Mutating a minibinder against a glyoxalase-family protein

The target is a glyoxalase/fosfomycin resistance/dioxygenase domain-containing protein.

Target sequence: MLVQPYLFFNGRCAEALQFYREKLGADVLFQKYFREAPPNPERPIKPGTEDKIMHCTFRIGATELMGSDGDCEPGNAMPSGFGLSLTGDDRASAERLFNALSDGGNVLMPWQPTFWTDGFGMVTDRFGILWMVTSPHYAGQTN

Starting binder: SDEALREMRRMLRRLRDILRRQRAERGEDPDFSERDYFIMSAFMSSMPSSFFSEEEKEEAMREVLS

Here is the predicted structure of the unmutated complex.
Amino acid sequence: MLVQPYLFFNGRCAEALQFYREKLGADVLFQKYFREAPPNPERPIKPGTEDKIMHCTFRIGATELMGSDGDCEPGNAMPSGFGLSLTGDDRASAERLFNALSDGGNVLMPWQPTFWTDGFGMVTDRFGILWMVTSPHYAGQTN
Amino acid sequence: SDEALREMRRMLRRLRDILRRQRAERGEDPDFSERDYFIMSAFMSSMPSSFFSEEEKEEAMREVLS
């Protein structure tokens, strides 16, 4: 049994895939534009969305995620009610990933040591995704 | 410990002040939205569960937001 996140980027999915690929080393496993969908008269492609992502899968570290641009409606809210926790392999790599996510994003907690880890930060990336980035917890300190 | 609790409160106050400043920069009401409360709760959930009771976390949140 497996659960995978499905992220909605409301028109920015292709940009997000490129950003995560370049900054986080994400691997894009599959992507399909709306223009590549089989024709369906009951659900015609919305004009101006032909180059938007209908569906994709990508991997960050050991985790596969899915994403799309959804219905691309202007009234769709920013992502809320969830966050992604990113544990780096060590302090230096975790700090690099935090700084990468901060590019064009909004830092909520600057990168700093805490009483449970030697590096922690919180940032909303440029796509509105909340990230909690941490170096490995000190020995015996697990969530 | 009392030191860990003081550190948690200090970090929580920093987060509160950052969120307030950002709301002001966007021209928004200084009162926290549901998203702001969620972000603060996400921080509280990032700590190992063995450090604080739920009562201690709730009291820290109440004190910081009072």

Every structure and outcome here is a computed prediction, and none has been checked by experiment.

1. We begin with E7->K + M11->T in the binder, and predicted binding is sharply reduced. In the first helix, E7 lies against the target's F115, and M11 against its M109 and T114. The model cannot place this variant reliably. Threonine may be too short to replace methionine, but the charge reversal could also matter.

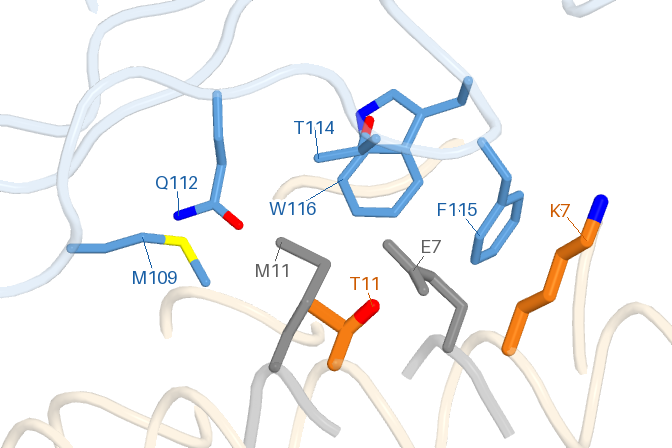
E7->K + M11->T near target M109, T114 and F115, with old side chains gray, new ones orange and target residues blue. Each close-up shows one of several predicted models, with close polar atoms joined by dashes; the text goes by what most predictions agree on, which may be fewer bonds.

2. With I18->T + S46->Q + M47->V, we expect a stronger binder. T18 keeps the contact with target L108, and V47 those with F115 and W116. In the second helix, S46 touches only target F120, whereas the longer glutamine also reaches M132 and hydrogen-bonds to S85. Binder A42 meets M132 too. That wider coverage plausibly helps, and all three mutations enter the current lead.

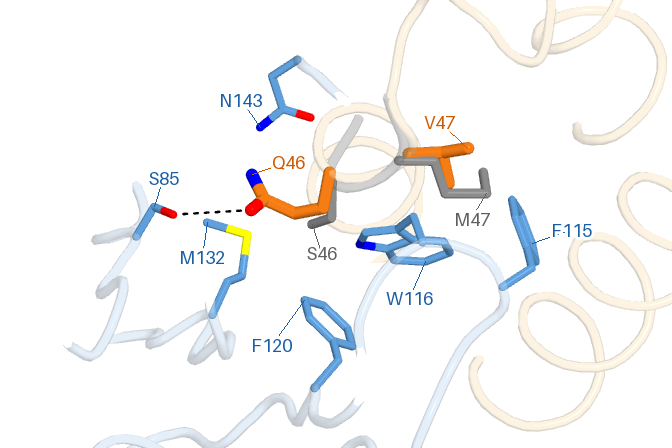
S46->Q + M47->V beside target S85, F115, W116, F120 and M132.

3. R35->L + V47->N is far inferior to the current lead by the score. Arginine hydrogen-bonds to the target backbone at P79 and G128, which leucine's side chain cannot do, and it rests on S80 instead. N47 still touches target F115 and W116, but puts a polar amide against aromatic rings. Binder Q46 also loses its bond to S85. Either mutation could be costly.

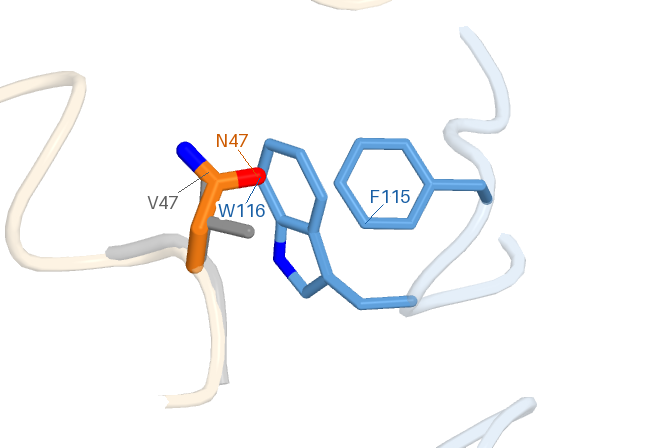
V47->N beside target F115 and W116.

4. Next comes F38->Y + F43->H + F51->H, which is much less likely to bind, by the model. In the current lead, F38 covers target G81, F82 and L130, F43 sits among M109, W116, F120 and M122, and F51 meets F115, W116 and Q141. No dependable bound structure emerges. Each replacement adds polarity, which these largely nonpolar surfaces probably tolerate poorly.

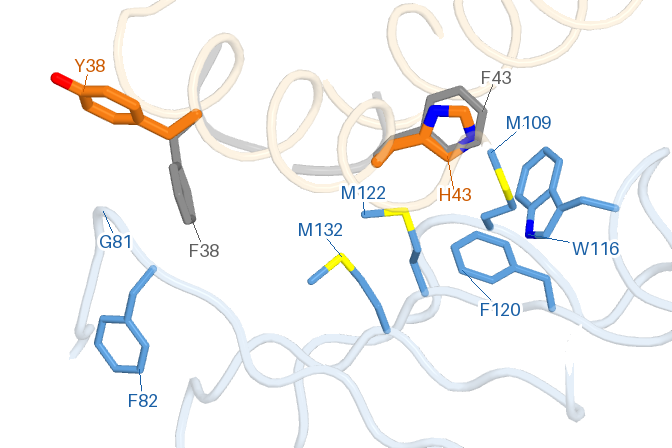
F38->Y + F43->H near target G81, F82, M109, W116, F120 and M122.

5. For V47->T + F51->V, predicted binding is reduced. Both positions lie in the loop after the second helix. T47 holds target W116 but lets go of F115, while V51 loses both rings and only grazes Q141. Binder M8 comes away from F115 as well, so the likely cost is a looser enclosure of that ring.

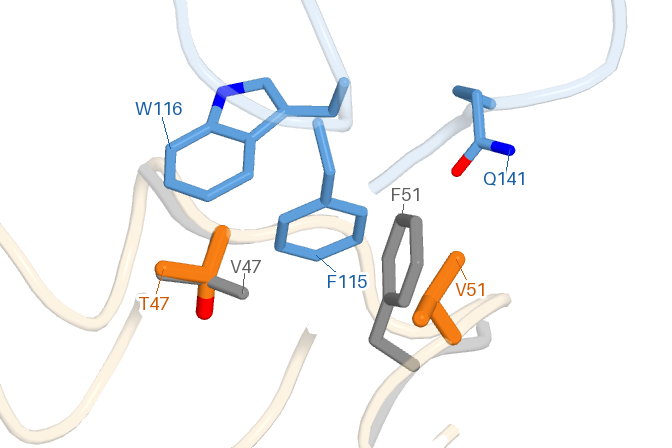
V47->T + F51->V around target F115, W116 and Q141.

6. The variant A4->D + E34->A is superior by the score. D4 touches target F115 as alanine does, and position 34 has no lasting target contact in either form. Binder Q46 gains a backbone hydrogen bond to target W116. Aspartate near a helix's start and alanine within one can both stabilize it, which may contribute. We carry both forward.

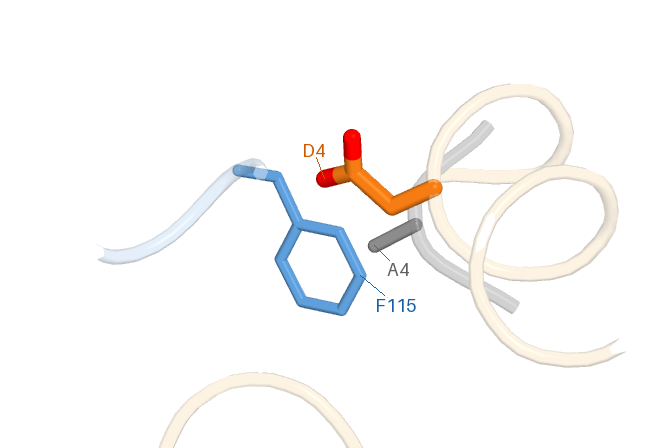
A4->D next to target F115.

7. R14->E + I39->T + S45->F is expected to be a much weaker binder. Position 14 loses a glancing contact with target Q112, and position 45 still only brushes N143. I39 rests on target L108, but the smaller, polar threonine merely skims L108, M122 and L130. Binder M11 shifts from M109 and T114 to W116, and Q22 loses its hydrogen bond to N106. New contacts from binder L15 and L19 apparently fail to compensate.

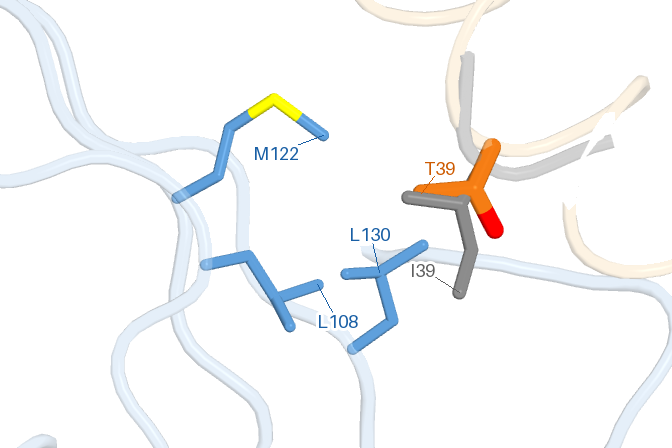
I39->T near target L108, M122 and L130.

8. With L15->F + F43->I, predicted binding drops steeply. L15 normally lies on target L108 and M109, near the patch that F43 fills. The model finds no trustworthy placement for this variant. Both replacements are hydrophobic, so shape seems to matter: a ring may crowd position 15, and branched isoleucine may underfill 43.

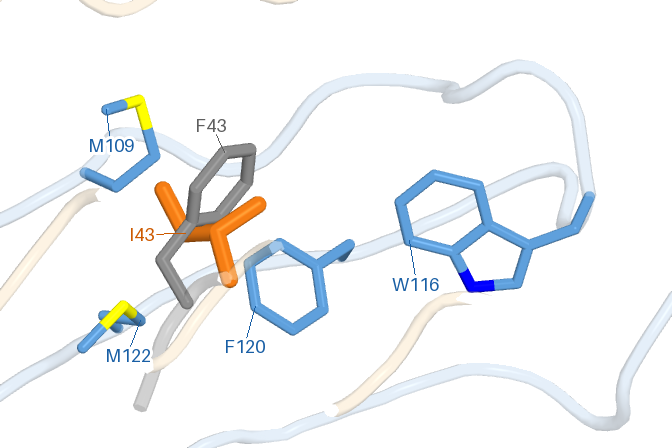
F43->I among target M109, W116, F120 and M122.

9. The model rates E7->S + F43->M + Q46->L as far less likely to bind. S7 still touches target F115. M43 retains M109, F120 and M122 but misses W116, and L46 keeps F120 and M132 while the backbone bond to W116 disappears. Binder M11 moves toward W116 and F120, and I39 leaves L108. Losing the ring at 43 may again unsettle the core, though it never changes alone.

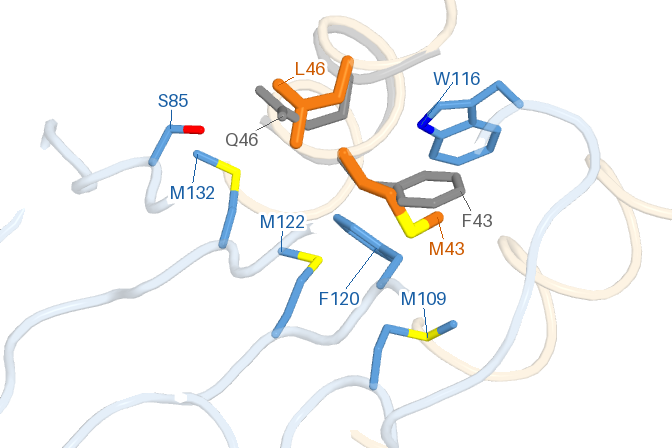
F43->M + Q46->L near target S85, M109, W116, F120, M122 and M132.

10. For M44->L + E54->A, predicted binding is improved. Neither position, in the second and third helices respectively, touches the target consistently before or after. The contacts do not explain the gain, although an effect on the binder's own fold is possible. This becomes the current lead.

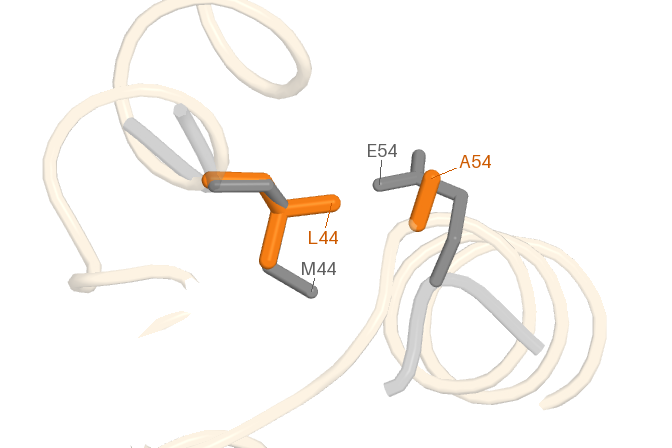
M44->L + E54->A, with no target residue near enough to show.

11. S1->G + Q22->L + Q46->F is inferior by the score. Position 1 stays clear of the target. L22 touches target N106 without glutamine's hydrogen bond. F46 keeps F120, M132 and the backbone bond to W116, but can only lean on S85. Binder L19 gains L108, while S50 and F51 lose their hold on Q141, so the bulky ring may displace the following loop.

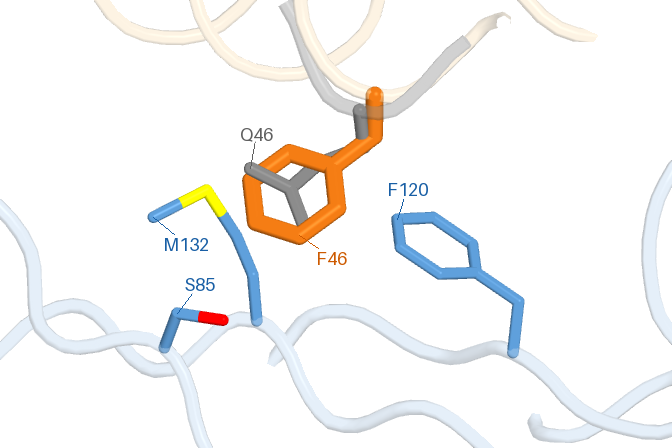
Q46->F beside target S85, F120 and M132.

12. We expect a weaker binder from M8->S + F52->A. Both original side chains press on target F115, one from the first helix and one from the loop. Serine scarcely reaches it, and alanine has no stable contact. Binder M11 also trades M109 for W116, and Q46 loses its bond to S85, though R35 gains one to G128. Uncovering F115 again seems the likely cost.

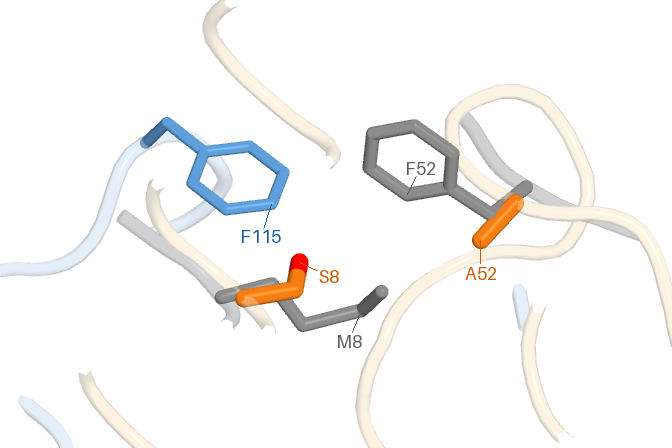
M8->S + F52->A around target F115.

13. E3->R + D29->G is more likely to bind, by the model. Neither site makes a persistent target contact, before or after. Elsewhere, binder R35 gains a hydrogen bond to the target backbone at P79, and S49 gains one at N143. The benefit is presumably indirect, perhaps through altered charge or a more flexible loop at 29. Both mutations join the current lead.

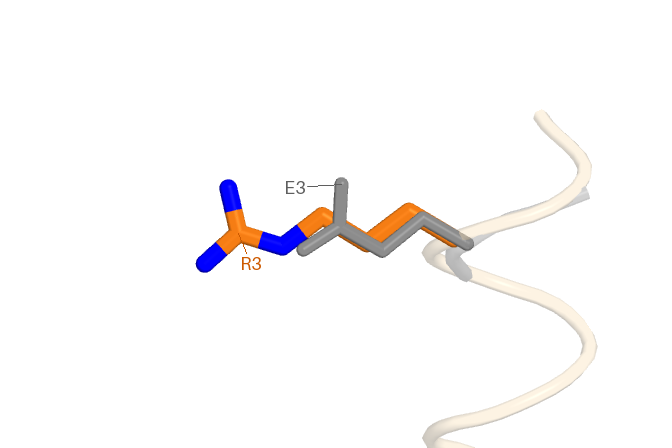
E3->R, with no target residue within drawing range.

14. With M8->R + F38->D, predicted binding is greatly reduced. R8 hardly meets target F115. D38 hydrogen-bonds to the backbone of G81, but abandons the ring's packing on G81, F82 and L130. Binder I39 and A42 pick up L130 and M132, while the bonds to S85 and N143 go. Charged groups appear to be poor substitutes for this nonpolar cover.

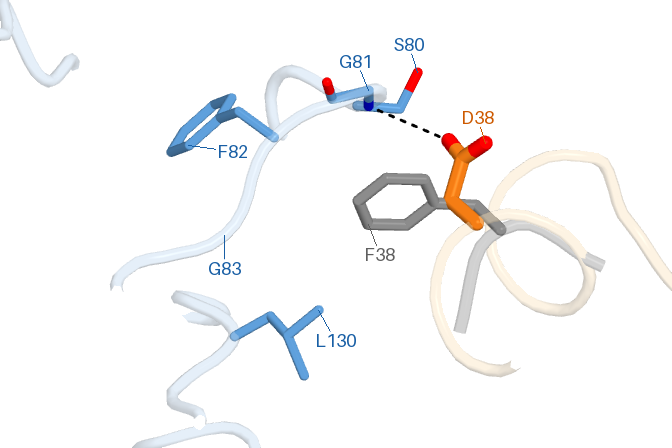
F38->D near target G81, F82 and L130.

15. By the score, L15->F + S45->M + Q46->R is far inferior. F15 adds target M122 to L108 and M109, and position 45 remains at the fringe of N143. R46 keeps F120 and M132 but loses the bond to S85, and binder S49 releases N143. Crowding at 15 would also fit variant 8, but a charge against the hydrophobic patch at 46 is equally plausible.

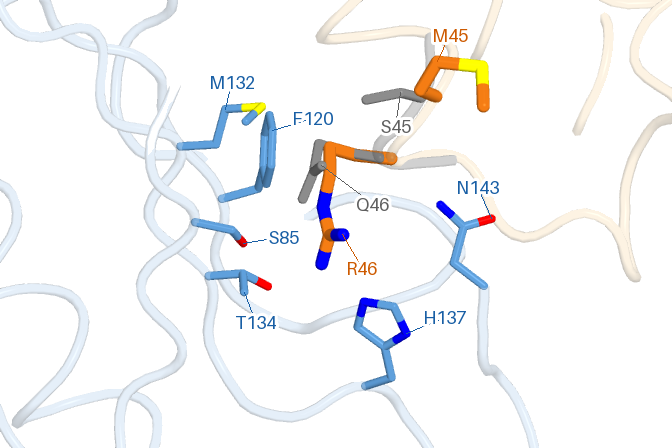
S45->M + Q46->R near target S85, F120, M132 and N143.

16. V47->A + P48->F + S49->N is expected to bind much more weakly. A47 keeps target W116 but loses F115, as does binder M8. F48 gives up proline's contact with W116, and N49 gives up serine's hydrogen bond to the N143 backbone. Proline restricts backbone shape, so its removal may loosen the whole loop.

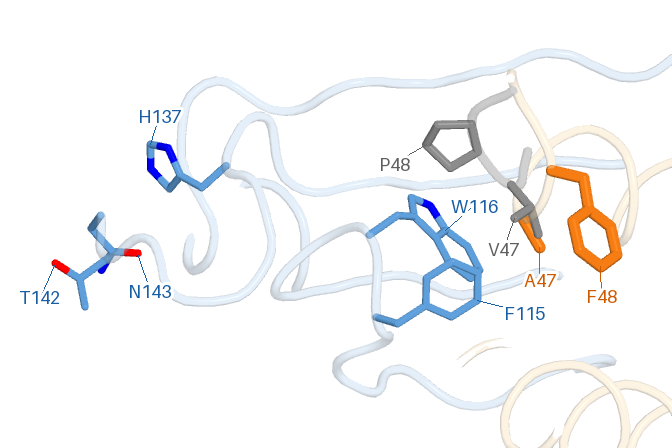
V47->A + P48->F near target F115, W116 and N143.

17. For Q22->L + Y37->R, predicted binding is essentially unchanged, and the current lead stays. L22 again swaps a hydrogen bond to target N106 for simple contact, and position 37 remains off the interface. Binder R35 gains S80, and Q46 loses its bond to S85. Neither lost bond looks indispensable, which points toward Q46->F as the likelier problem in variant 11.

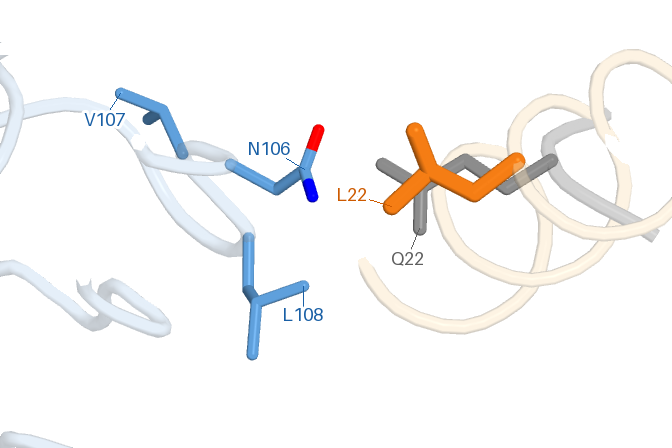
Q22->L beside target N106, V107 and L108.

The best design overall is variant 13, which is far superior to the start by the score and has a confidently modelled interface. It carries E3->R + A4->D + I18->T + D29->G + E34->A + M44->L + S46->Q + M47->V + E54->A.

Final binder: SDRDLREMRRMLRRLRDTLRRQRAERGEGPDFSARDYFIMSAFLSQVPSSFFSAEEKEEAMREVLS

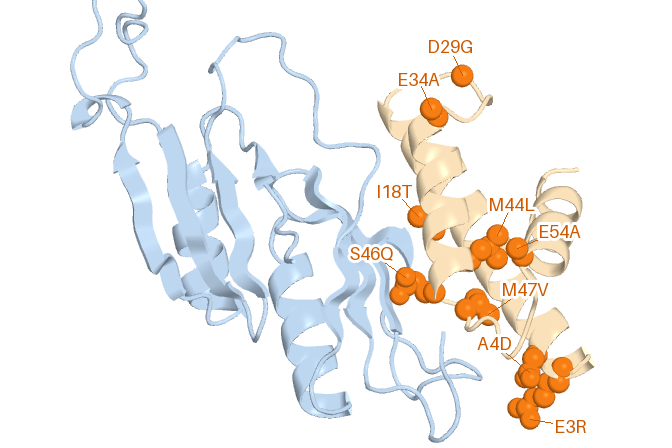
The final complex, with the target pale blue, the binder pale orange and the side chains that differ from the start as orange spheres.

So what does this target want? Mutations always come in groups here, so claims about single positions are inferences. The predictions favor broad, closely fitted hydrophobic cover. At the centre, they favor binder F43 against target M109, W116, F120 and M122, flanked by aliphatic M11, L15 and I39 along L108 and M109. They favor F38 over target G81, F82 and L130, and binder M8, V47, P48, F51 and F52 around the target's F115 and W116.

At the edges, the model prefers the neutral, polar Q46 reaching across target F120 and M132 toward S85, with R35 and S49 bonding to the target backbone. Position 22 appears to accept glutamine or leucine, and sites off the interface are worth varying. The predictions argue against shrinking the hydrophobic anchors, making them polar or charged, and adding bulky rings at 15, 46 or 48.